The binder covers a patch of Lichtheimia N-alpha-acetyltransferase 50 formed by a largely hydrophobic helix face, a turn between two strands, a neighboring loop and a few residues near the N-terminus. It is a minibinder of 63 residues.

Target sequence: MSPQQTDRVALVNVTADNVKMLSKLNAVIFPVQYGTTFYRDVLYVGELAKLAYFGGMCVGAICCRPEMDGTRIYIMTLGVLAPYRHLGTGSQLLTHVLQHASRVPRFTYIYLHVQITNQAALTFYQKHGFHIIGMEKNYYRDIEPRDAYILRRINIPSPSH

Starting binder sequence: MEKRYKVEPIFTENGEPIMLMANATRSELEAHLKALERYIREKGEDKYVKKAIEVIKKLLSED

Backbone model:
């Protein structure tokens, strides 16, 4: 480890002790409010939900859910507090989930929705091997434009031999 | 043995926490200071981030 560990982002599991921090973070970052079911379920997804800590403070998180009997991963939220978005934390969170998926061959792909005008997010996910595979019209209820691209990354299993 | 600093919460205009820490080490404050100063350089002036920088600098100046 580098002698400047406080300058690094640390990823930790979501637990009953820190899930309130996750809810506070999501309430600030996203226009959509998530209910008690979301925060209960996130406790049981293991490596598919992580908090990112920088300098002793939670600055970001990723929350995913497995779907179709654990054969695909949906990214529900990935976000970083605006003052801290220059630390590479979003890539660390996403890469963690992608690396985990590569060790679980049962997952066939990872996917999410991105608002069609969100060029920064589109560029970000495409750098990580996601491709636009379609569009869902009127996906968002309360923001314009309401349409979303569907982005997908095929899961690339780790070599077994 | 390691000095801890009591830090009051600071939020952006949009309610995003900048400093939401109960107790902070010197190393943690210095990491946040570096990150927030970079934010100002890249994104321009933000009075809430600027206030957080001033709070951190004041805390670090205390023996």
């Amino acid at each position: 480890m580098s002698p400047q560990q406080t300058d690094r982002v640390a990823l930790v599991n979501v637990t009953a002790d820190n899930v309130k921090m996750l809810s506070k973070l999501n309430a600030v970052i996203f226009p959509v409010q998530y209910g008690t079911t979301f925060y209960r379920d996130v406790l049981y997804v293991g490596e598919l939900a992580k908090l990112a800590y920088f300098g002793g403070m939670c600055v970001g998180a990723i929350c995913c859910r497995p779907e179709m009997d654990g054969t695909r991963i949906y990214i529900m939220t990935l976000g970083v507090l605006a003052p801290y978005r220059h630390l590479g934390t979003g890539s660390q969170l996403l890469t963690h989930v992608l690396q985990h998926a590569s060790r679980v061959p049962r997952f066939t792909y990872i996917y999410l929705h991105v608002q069609i005008t969100n060029q920064a997010a589109l560029t970000f996910y495409q750098k990580h091997g996601f491709h636009i595979i379609g569009m869902e019209k009127n996906y968002y209820r309360d923001i314009e434009p309401r349409d979303a691209y569907i982005l997908r990354r095929i899961n690339i299993p780790s070599p077994s031999h | 043995m390691e000095k801890r600093y009591k830090v009051e919460p600071i939020f952006t205009e949009n309610g995003e926490p900048i400093m939401l820490m109960a107790n902070a080490t010197r190393s943690e404050l210095e990491a946040h200071l570096k990150a927030l100063e970079r934010y100002i350089r890249e994104k321009g002036e933000d009075k809430y981030v600027k206030k957080a920088i001033e709070v951190i600098k004041k805390l670090l100046s205390e023996d």

At the start, a binder loop lies against target Val28, Met57 and Leu81, while the binder's first helix runs past target Thr6, Phe54, Gly55, Tyr84 and His86. All structures here are computed, and the effects on binding are estimates that no experiment has tested.

Each mutant carries one substitution in the parent, the best design so far. A substitution is carried forward only if it improves predicted binding.

## Position 15: glycine to tryptophan

Binder Gly15, in the loop, only grazes target Val28. What is the expected effect of p.Gly15Trp on binding?

It is expected to have almost none, so the parent stays. Tryptophan also just brushes Val28, although binder Ala31 gains a contact with target Asp7. The added bulk apparently finds little to rest against.

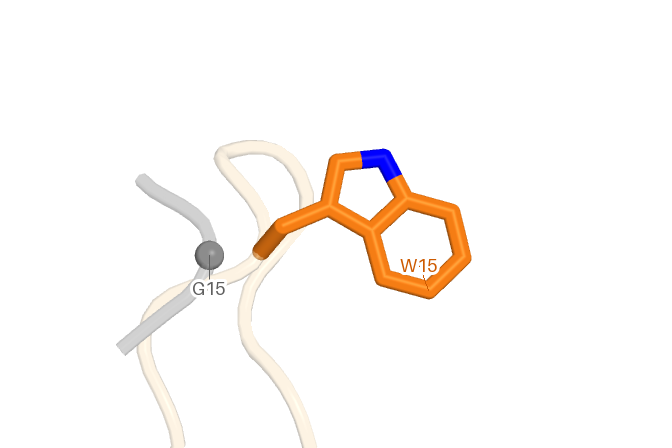
Close-up of p.Gly15Trp, with the old residue gray and the new one orange; target residues, blue in close-ups, are too distant to appear here. Dashes in these pictures mark polar contacts in a single prediction; the discussion ignores those that don't recur across predictions.

## Position 35: alanine to lysine

Binder Ala35, in the first helix, sits against target Phe54 and Tyr84, and its backbone hydrogen-bonds to target His86. Does p.Ala35Lys leave affinity intact?

No, predicted affinity drops sharply. The mutant cannot be placed reliably on the target. A long, charged side chain probably does not fit where the helix approaches so closely.

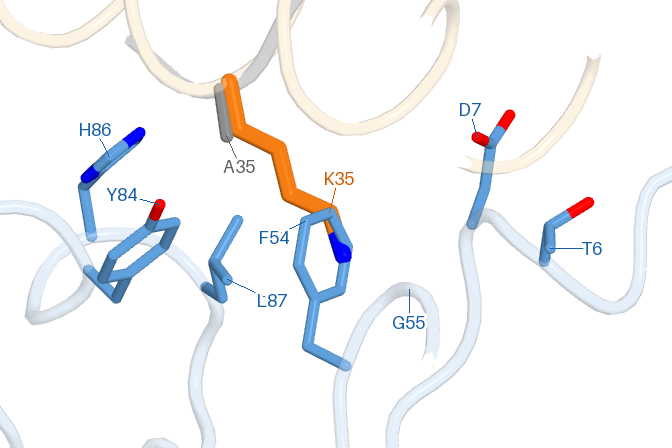
p.Ala35Lys laid onto the parent's pose, near target Phe54, Tyr84 and His86.

## Position 17: proline to tryptophan

Binder Pro17, in the loop, touches target Val28 and Leu81. Does p.Pro17Trp improve binding, or is it a liability?

It greatly improves predicted binding, and this mutant becomes the parent. Trp17 keeps both contacts, adds target Met21, Lys24, Leu25 and Met57, and hydrogen-bonds to the backbone of target Cys58. The indole seems to fill a hydrophobic pocket between helix and strand, with its NH available to anchor it.

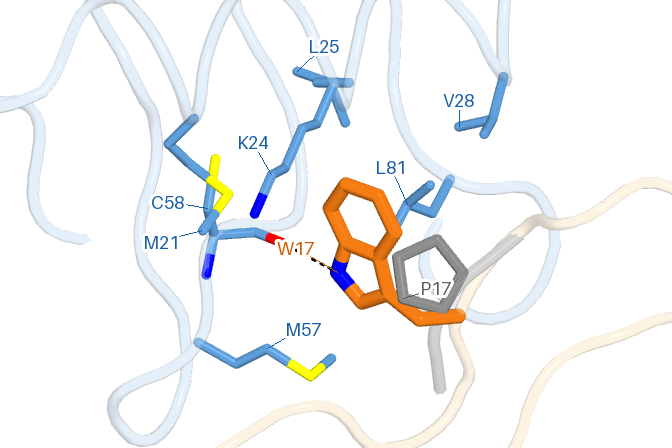
p.Pro17Trp among target Met21, Leu25, Val28, Met57, Cys58 and Leu81.

## Position 32: histidine to leucine

Binder His32, in the first helix, contacts target Phe54, Gly55, Met57 and Tyr84, hydrogen-bonding to Tyr84 and to the backbone of the first two. How is p.His32Leu expected to affect binding?

It is expected to diminish binding severely, and no dependable pose emerges. Leucine's side chain cannot form hydrogen bonds, which suggests that hydrophobic contact alone is insufficient at this turn.

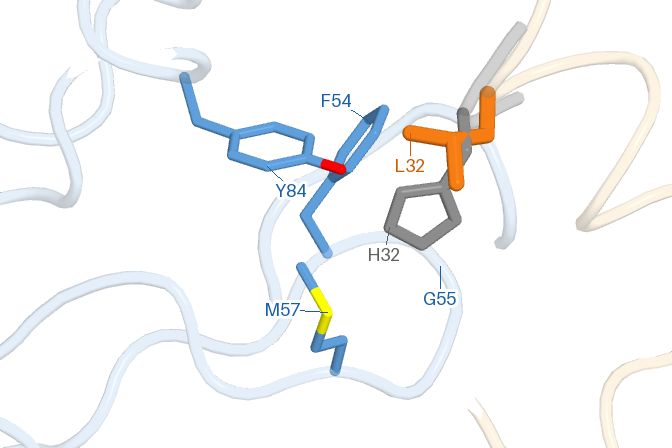
p.His32Leu laid onto the parent's pose, with target Phe54, Gly55, Met57 and Tyr84.

## Position 18: isoleucine to phenylalanine

Binder Ile18, in the loop, rests on target Pro83, and its backbone hydrogen-bonds to target Tyr84. Is affinity preserved with p.Ile18Phe?

No, modeled affinity falls. Phe18 instead contacts target Met21, Leu25, Val28 and Leu81, while binder Trp17 loses target Met21 and Lys24. The two rings appear to compete for one pocket.

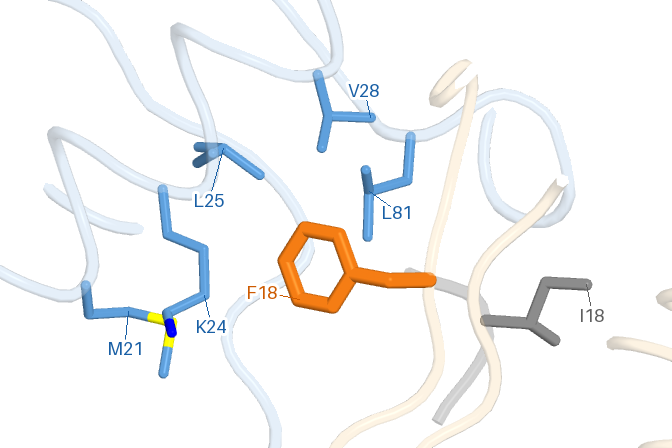
p.Ile18Phe near target Met21, Leu25, Val28 and Leu81, with the parent laid onto the mutant's pose.

## Position 17: tryptophan to alanine

Binder Trp17 touches target Met21, Lys24, Leu25, Val28, Met57 and Leu81, and bonds to the Cys58 backbone. Is p.Trp17Ala an improvement or a liability?

It is predicted to be a major liability. Alanine reaches only Val28, presumably leaving the pocket empty.

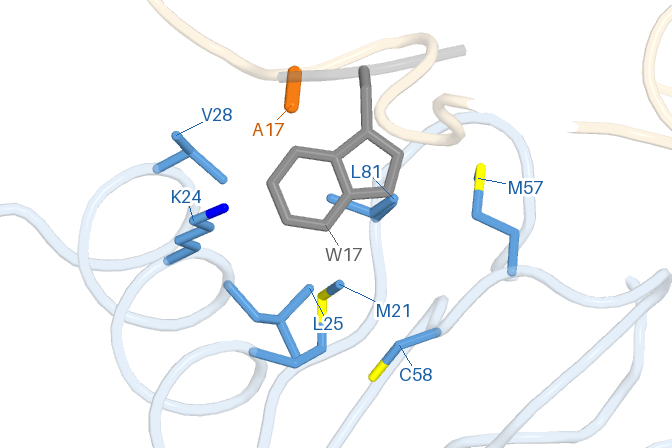
p.Trp17Ala with target Met21, Leu25, Val28, Met57 and Leu81.

## Position 31: alanine to arginine

Binder Ala31, in the first helix, lies against target Thr6 and Phe54. What effect should p.Ala31Arg have on binding?

It is expected to enhance binding, and the new parent carries both Trp17 and Arg31. Arginine keeps the Phe54 contact and hydrogen-bonds to the backbone of target Thr6 and Arg8. Binder Arg38 also gains a salt bridge with target Asp7 and a hydrogen bond to the target His86 backbone. A long hydrogen-bond donor likely helps secure the target's N-terminal segment.

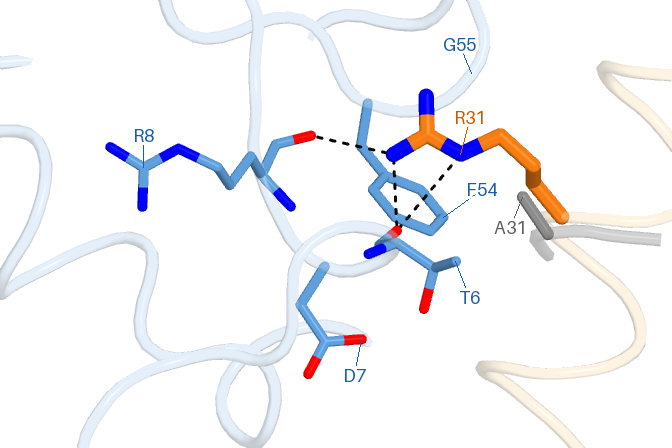
p.Ala31Arg beside target Thr6, Asp7, Arg8 and Phe54.

## Position 24: alanine to leucine

Binder Ala24, in the loop, makes no consistent contact with the target. Does p.Ala24Leu leave affinity intact?

No, computed affinity falls steeply. Leucine reaches target Gly56, and a few other contacts appear, but binder Thr12 loses target Pro83 and binder Glu16 loses target Leu81 and Ala82. The larger side chain may shift how the loop sits.

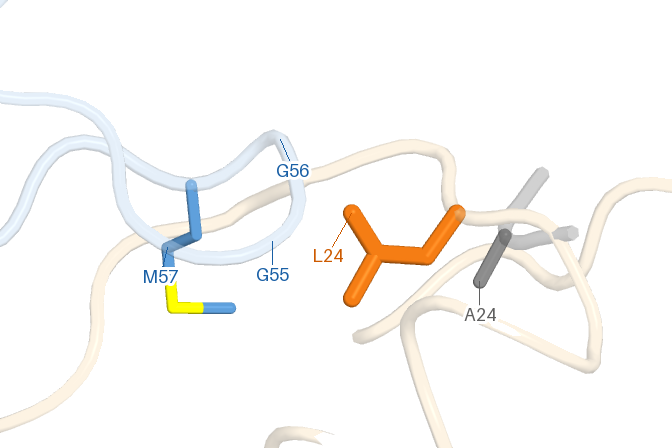
p.Ala24Leu beside target Gly55, Gly56 and Met57.

## Position 17: tryptophan to valine

Binder Trp17 spans the pocket from target Met21 and Val28 to Met57 and Cys58. Does p.Trp17Val help binding or hurt it?

It is predicted to hurt badly. Of tryptophan's partners, valine retains only Val28. Being hydrophobic is apparently not enough without the indole's reach and hydrogen bond.

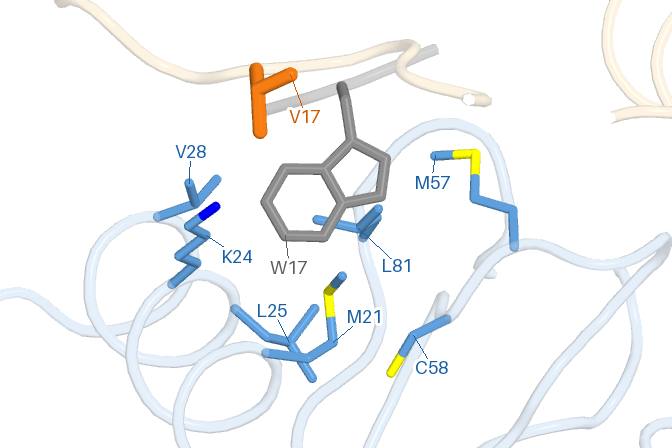
p.Trp17Val with target Met21, Leu25, Val28, Met57 and Cys58.

## Position 19: methionine to threonine

Binder Met19, in the loop, only skims target Met57 and Tyr84. What is the expected effect of p.Met19Thr?

Binding is expected to weaken greatly. Threonine makes no lasting target contact, and binder Thr12 and Glu16 let go of the target stretch from Leu81 to Pro83. Methionine's faint contacts do not explain so large a loss; it may support the loop's shape.

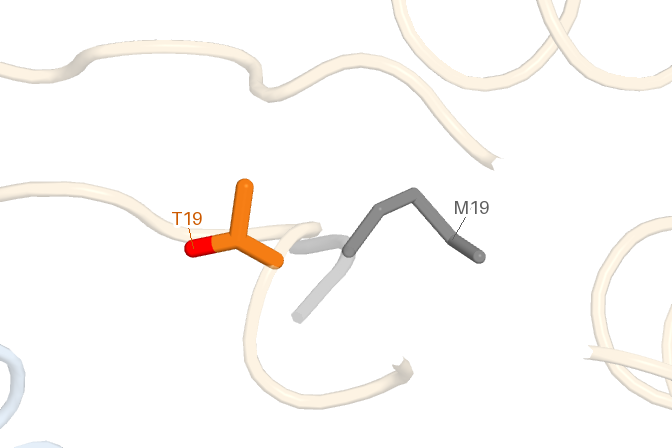
p.Met19Thr, with the parent laid onto the mutant's pose and no target residue near enough to draw.

## Position 18: isoleucine to leucine

Binder Ile18 meets target Pro83 and, through its own backbone, bonds to target Tyr84. Does affinity hold with p.Ile18Leu?

No, predicted affinity is much lower. Leucine still touches Pro83, but the hydrogen bond disappears, as do the contacts of binder Thr12 and Glu16 with target Leu81 to Pro83. Isoleucine branches next to the backbone, unlike leucine or phenylalanine, and this may keep the loop in position.

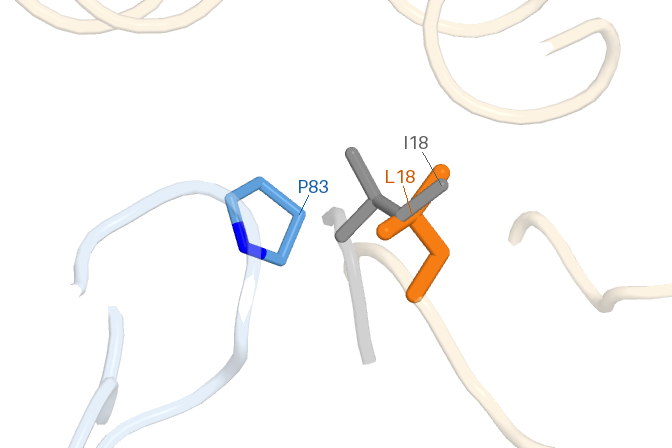
p.Ile18Leu beside target Pro83, with the parent laid onto the mutant's pose.

## Position 35: alanine to arginine

In this parent, binder Ala35 nestles against target Phe54 and Leu87, with its backbone bonded to target His86. Does p.Ala35Arg improve binding, or is it a liability?

It is a serious predicted liability, and the modeling finds no trustworthy bound arrangement. As with lysine, the likely trouble is a long, charged side chain in a tight, mostly nonpolar space.

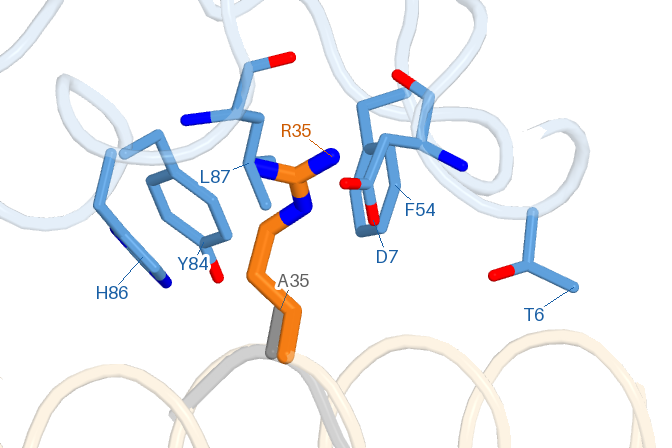
p.Ala35Arg laid onto the parent's pose, near target Phe54, Tyr84, His86 and Leu87.

## Position 16: glutamate to lysine

Binder Glu16, in the loop, touches target Val28 and Leu81, hydrogen-bonds to the target Ala82 backbone and forms a salt bridge with target Arg85. How should p.Glu16Lys affect binding?

It is expected to diminish binding markedly. Lysine keeps only Val28, and binder Trp17 loses target Met21 and its bond to Cys58. Reversing the charge near Arg85 probably releases an anchor that also helps seat the tryptophan.

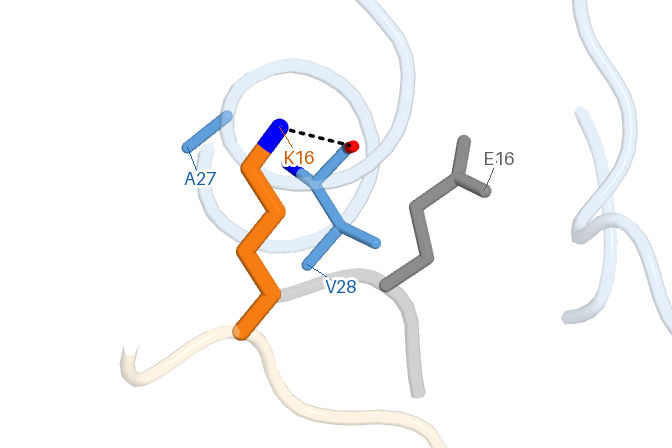
p.Glu16Lys near target Ala27 and Val28, with the parent laid onto the mutant's pose.

## Position 31: arginine to glutamine

Binder Arg31 leans on target Phe54 and bonds to the backbone of target Thr6 and Arg8. Does p.Arg31Gln leave affinity intact?

No, predicted affinity drops. Glutamine keeps Phe54 but makes neither hydrogen bond, and the salt bridge from binder Arg38 to target Asp7 is lost. Like alanine, it seems to lack the reach or charge that this network needs.

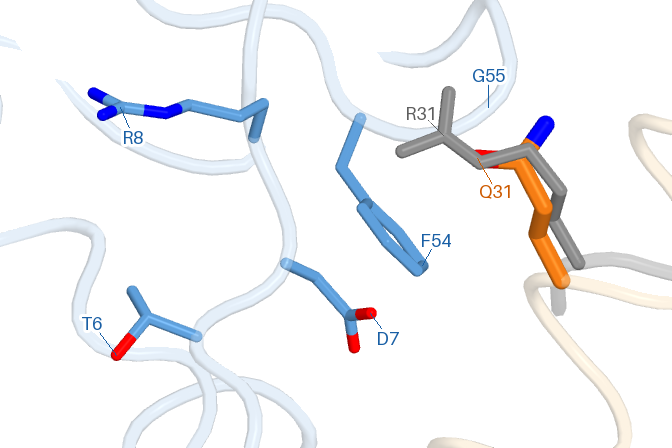
p.Arg31Gln beside target Thr6, Asp7, Arg8 and Phe54.

## Position 36: leucine to glutamine

Binder Leu36, in the first helix, presses against target Tyr84. Is p.Leu36Gln a gain or a liability?

It is predicted to be a liability. Glutamine still touches Tyr84 and even hydrogen-bonds to it, but binder Thr12 loses target Pro83 and binder Met21 loses target Met57. The new bond may not repay the cost of removing water from the amide.

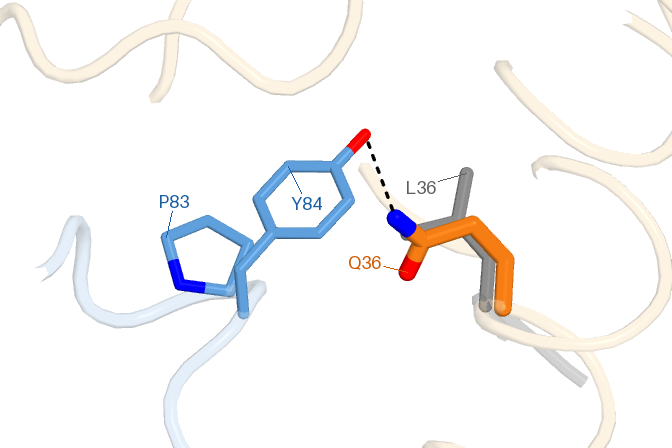
p.Leu36Gln next to target Pro83 and Tyr84.

## Position 17: tryptophan to aspartate

Binder Trp17 sits among target residues including Leu25, Met57 and Leu81, bonded to the Cys58 backbone. What is the expected effect of p.Trp17Asp?

Binding is expected to suffer greatly, and the mutant's placement becomes uncertain. Aspartate is small, like alanine and valine, and its charge probably suits the hydrophobic pocket poorly.

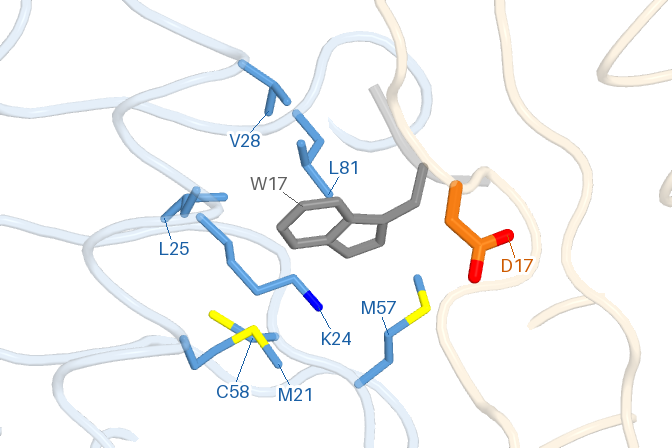
p.Trp17Asp laid onto the parent's pose, among target Leu25, Val28, Met57 and Leu81.

## Position 20: leucine to tyrosine

Binder Leu20, in the loop, makes only glancing contact with target Lys24 and Met57. Is affinity maintained with p.Leu20Tyr?

No, modeled affinity declines sharply. Tyrosine merely brushes Met57. Despite a few gains elsewhere, binder Thr12 and Glu16 lose their hold on target Leu81 to Pro83, suggesting that the ring disturbs the loop.

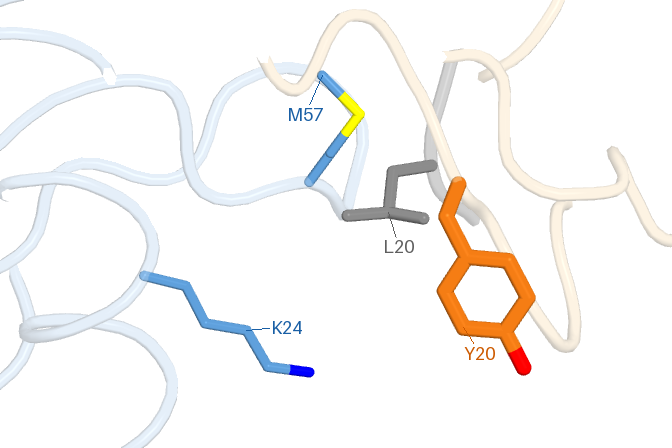
p.Leu20Tyr near target Lys24 and Met57.

## Position 20: leucine to isoleucine

Binder Leu20 lies just within reach of target Lys24 and Met57. Does its isomer, introduced by p.Leu20Ile, improve binding or impair it?

It is predicted to impair binding heavily. Isoleucine still grazes Met57, and the contacts offer no clear explanation.

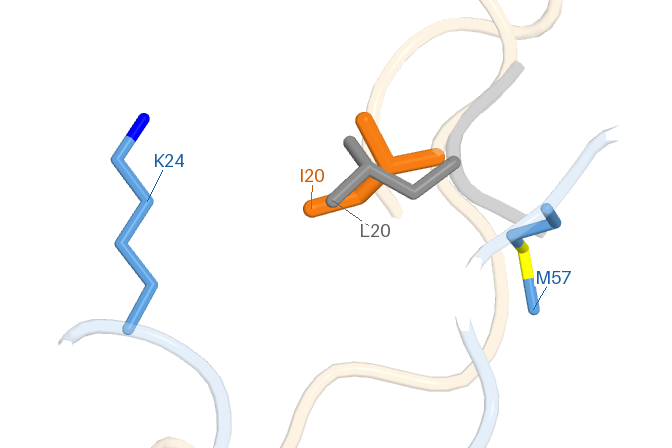
p.Leu20Ile near target Lys24 and Met57.

## What this surface favors

The best design is p.Pro17Trp + p.Ala31Arg. It has a confidently modeled interface and is predicted to bind far better than the starting binder.

Final binder sequence: MEKRYKVEPIFTENGEWIMLMANATRSELERHLKALERYIREKGEDKYVKKAIEVIKKLLSED

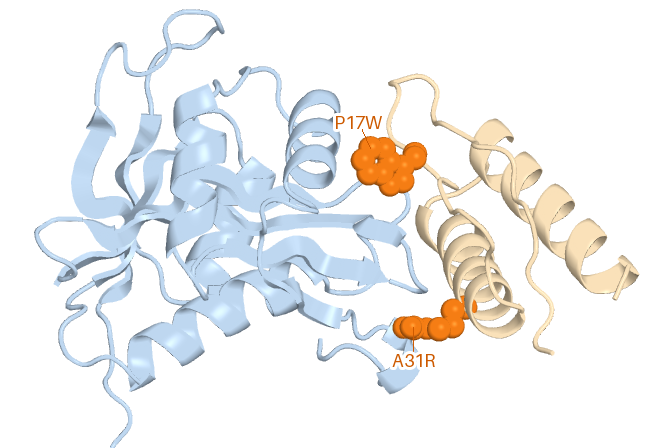
The final complex, with the target pale blue, the binder pale orange, and binder Trp17 and Arg31 as orange spheres.

In the binder's loop, the predictions favor tryptophan at 17, whose large ring occupies the hydrophobic pocket and bonds to the target Cys58 backbone. They favor acidic Glu16 beside it, paired with target Arg85, and Ile18 against target Pro83 and Tyr84.

Along the binder's first helix, they favor arginine at 31 to reach the target's N-terminal backbone, histidine at 32 to hydrogen-bond with the turn, a small residue at 35, and nonpolar leucine at 36 against target Tyr84. Binder Arg38 adds a salt bridge with target Asp7, although no mutant tests it directly.

The predictions argue against small side chains at binder position 17, a second aromatic ring at 18, charge reversal at 16, loss of hydrogen bonding at 32, long basic residues at 35 and a polar amide at 36. They also favor keeping binder Met19, Leu20 and Ala24: these touch the target little or not at all, yet every substitution tried there carries a large predicted cost.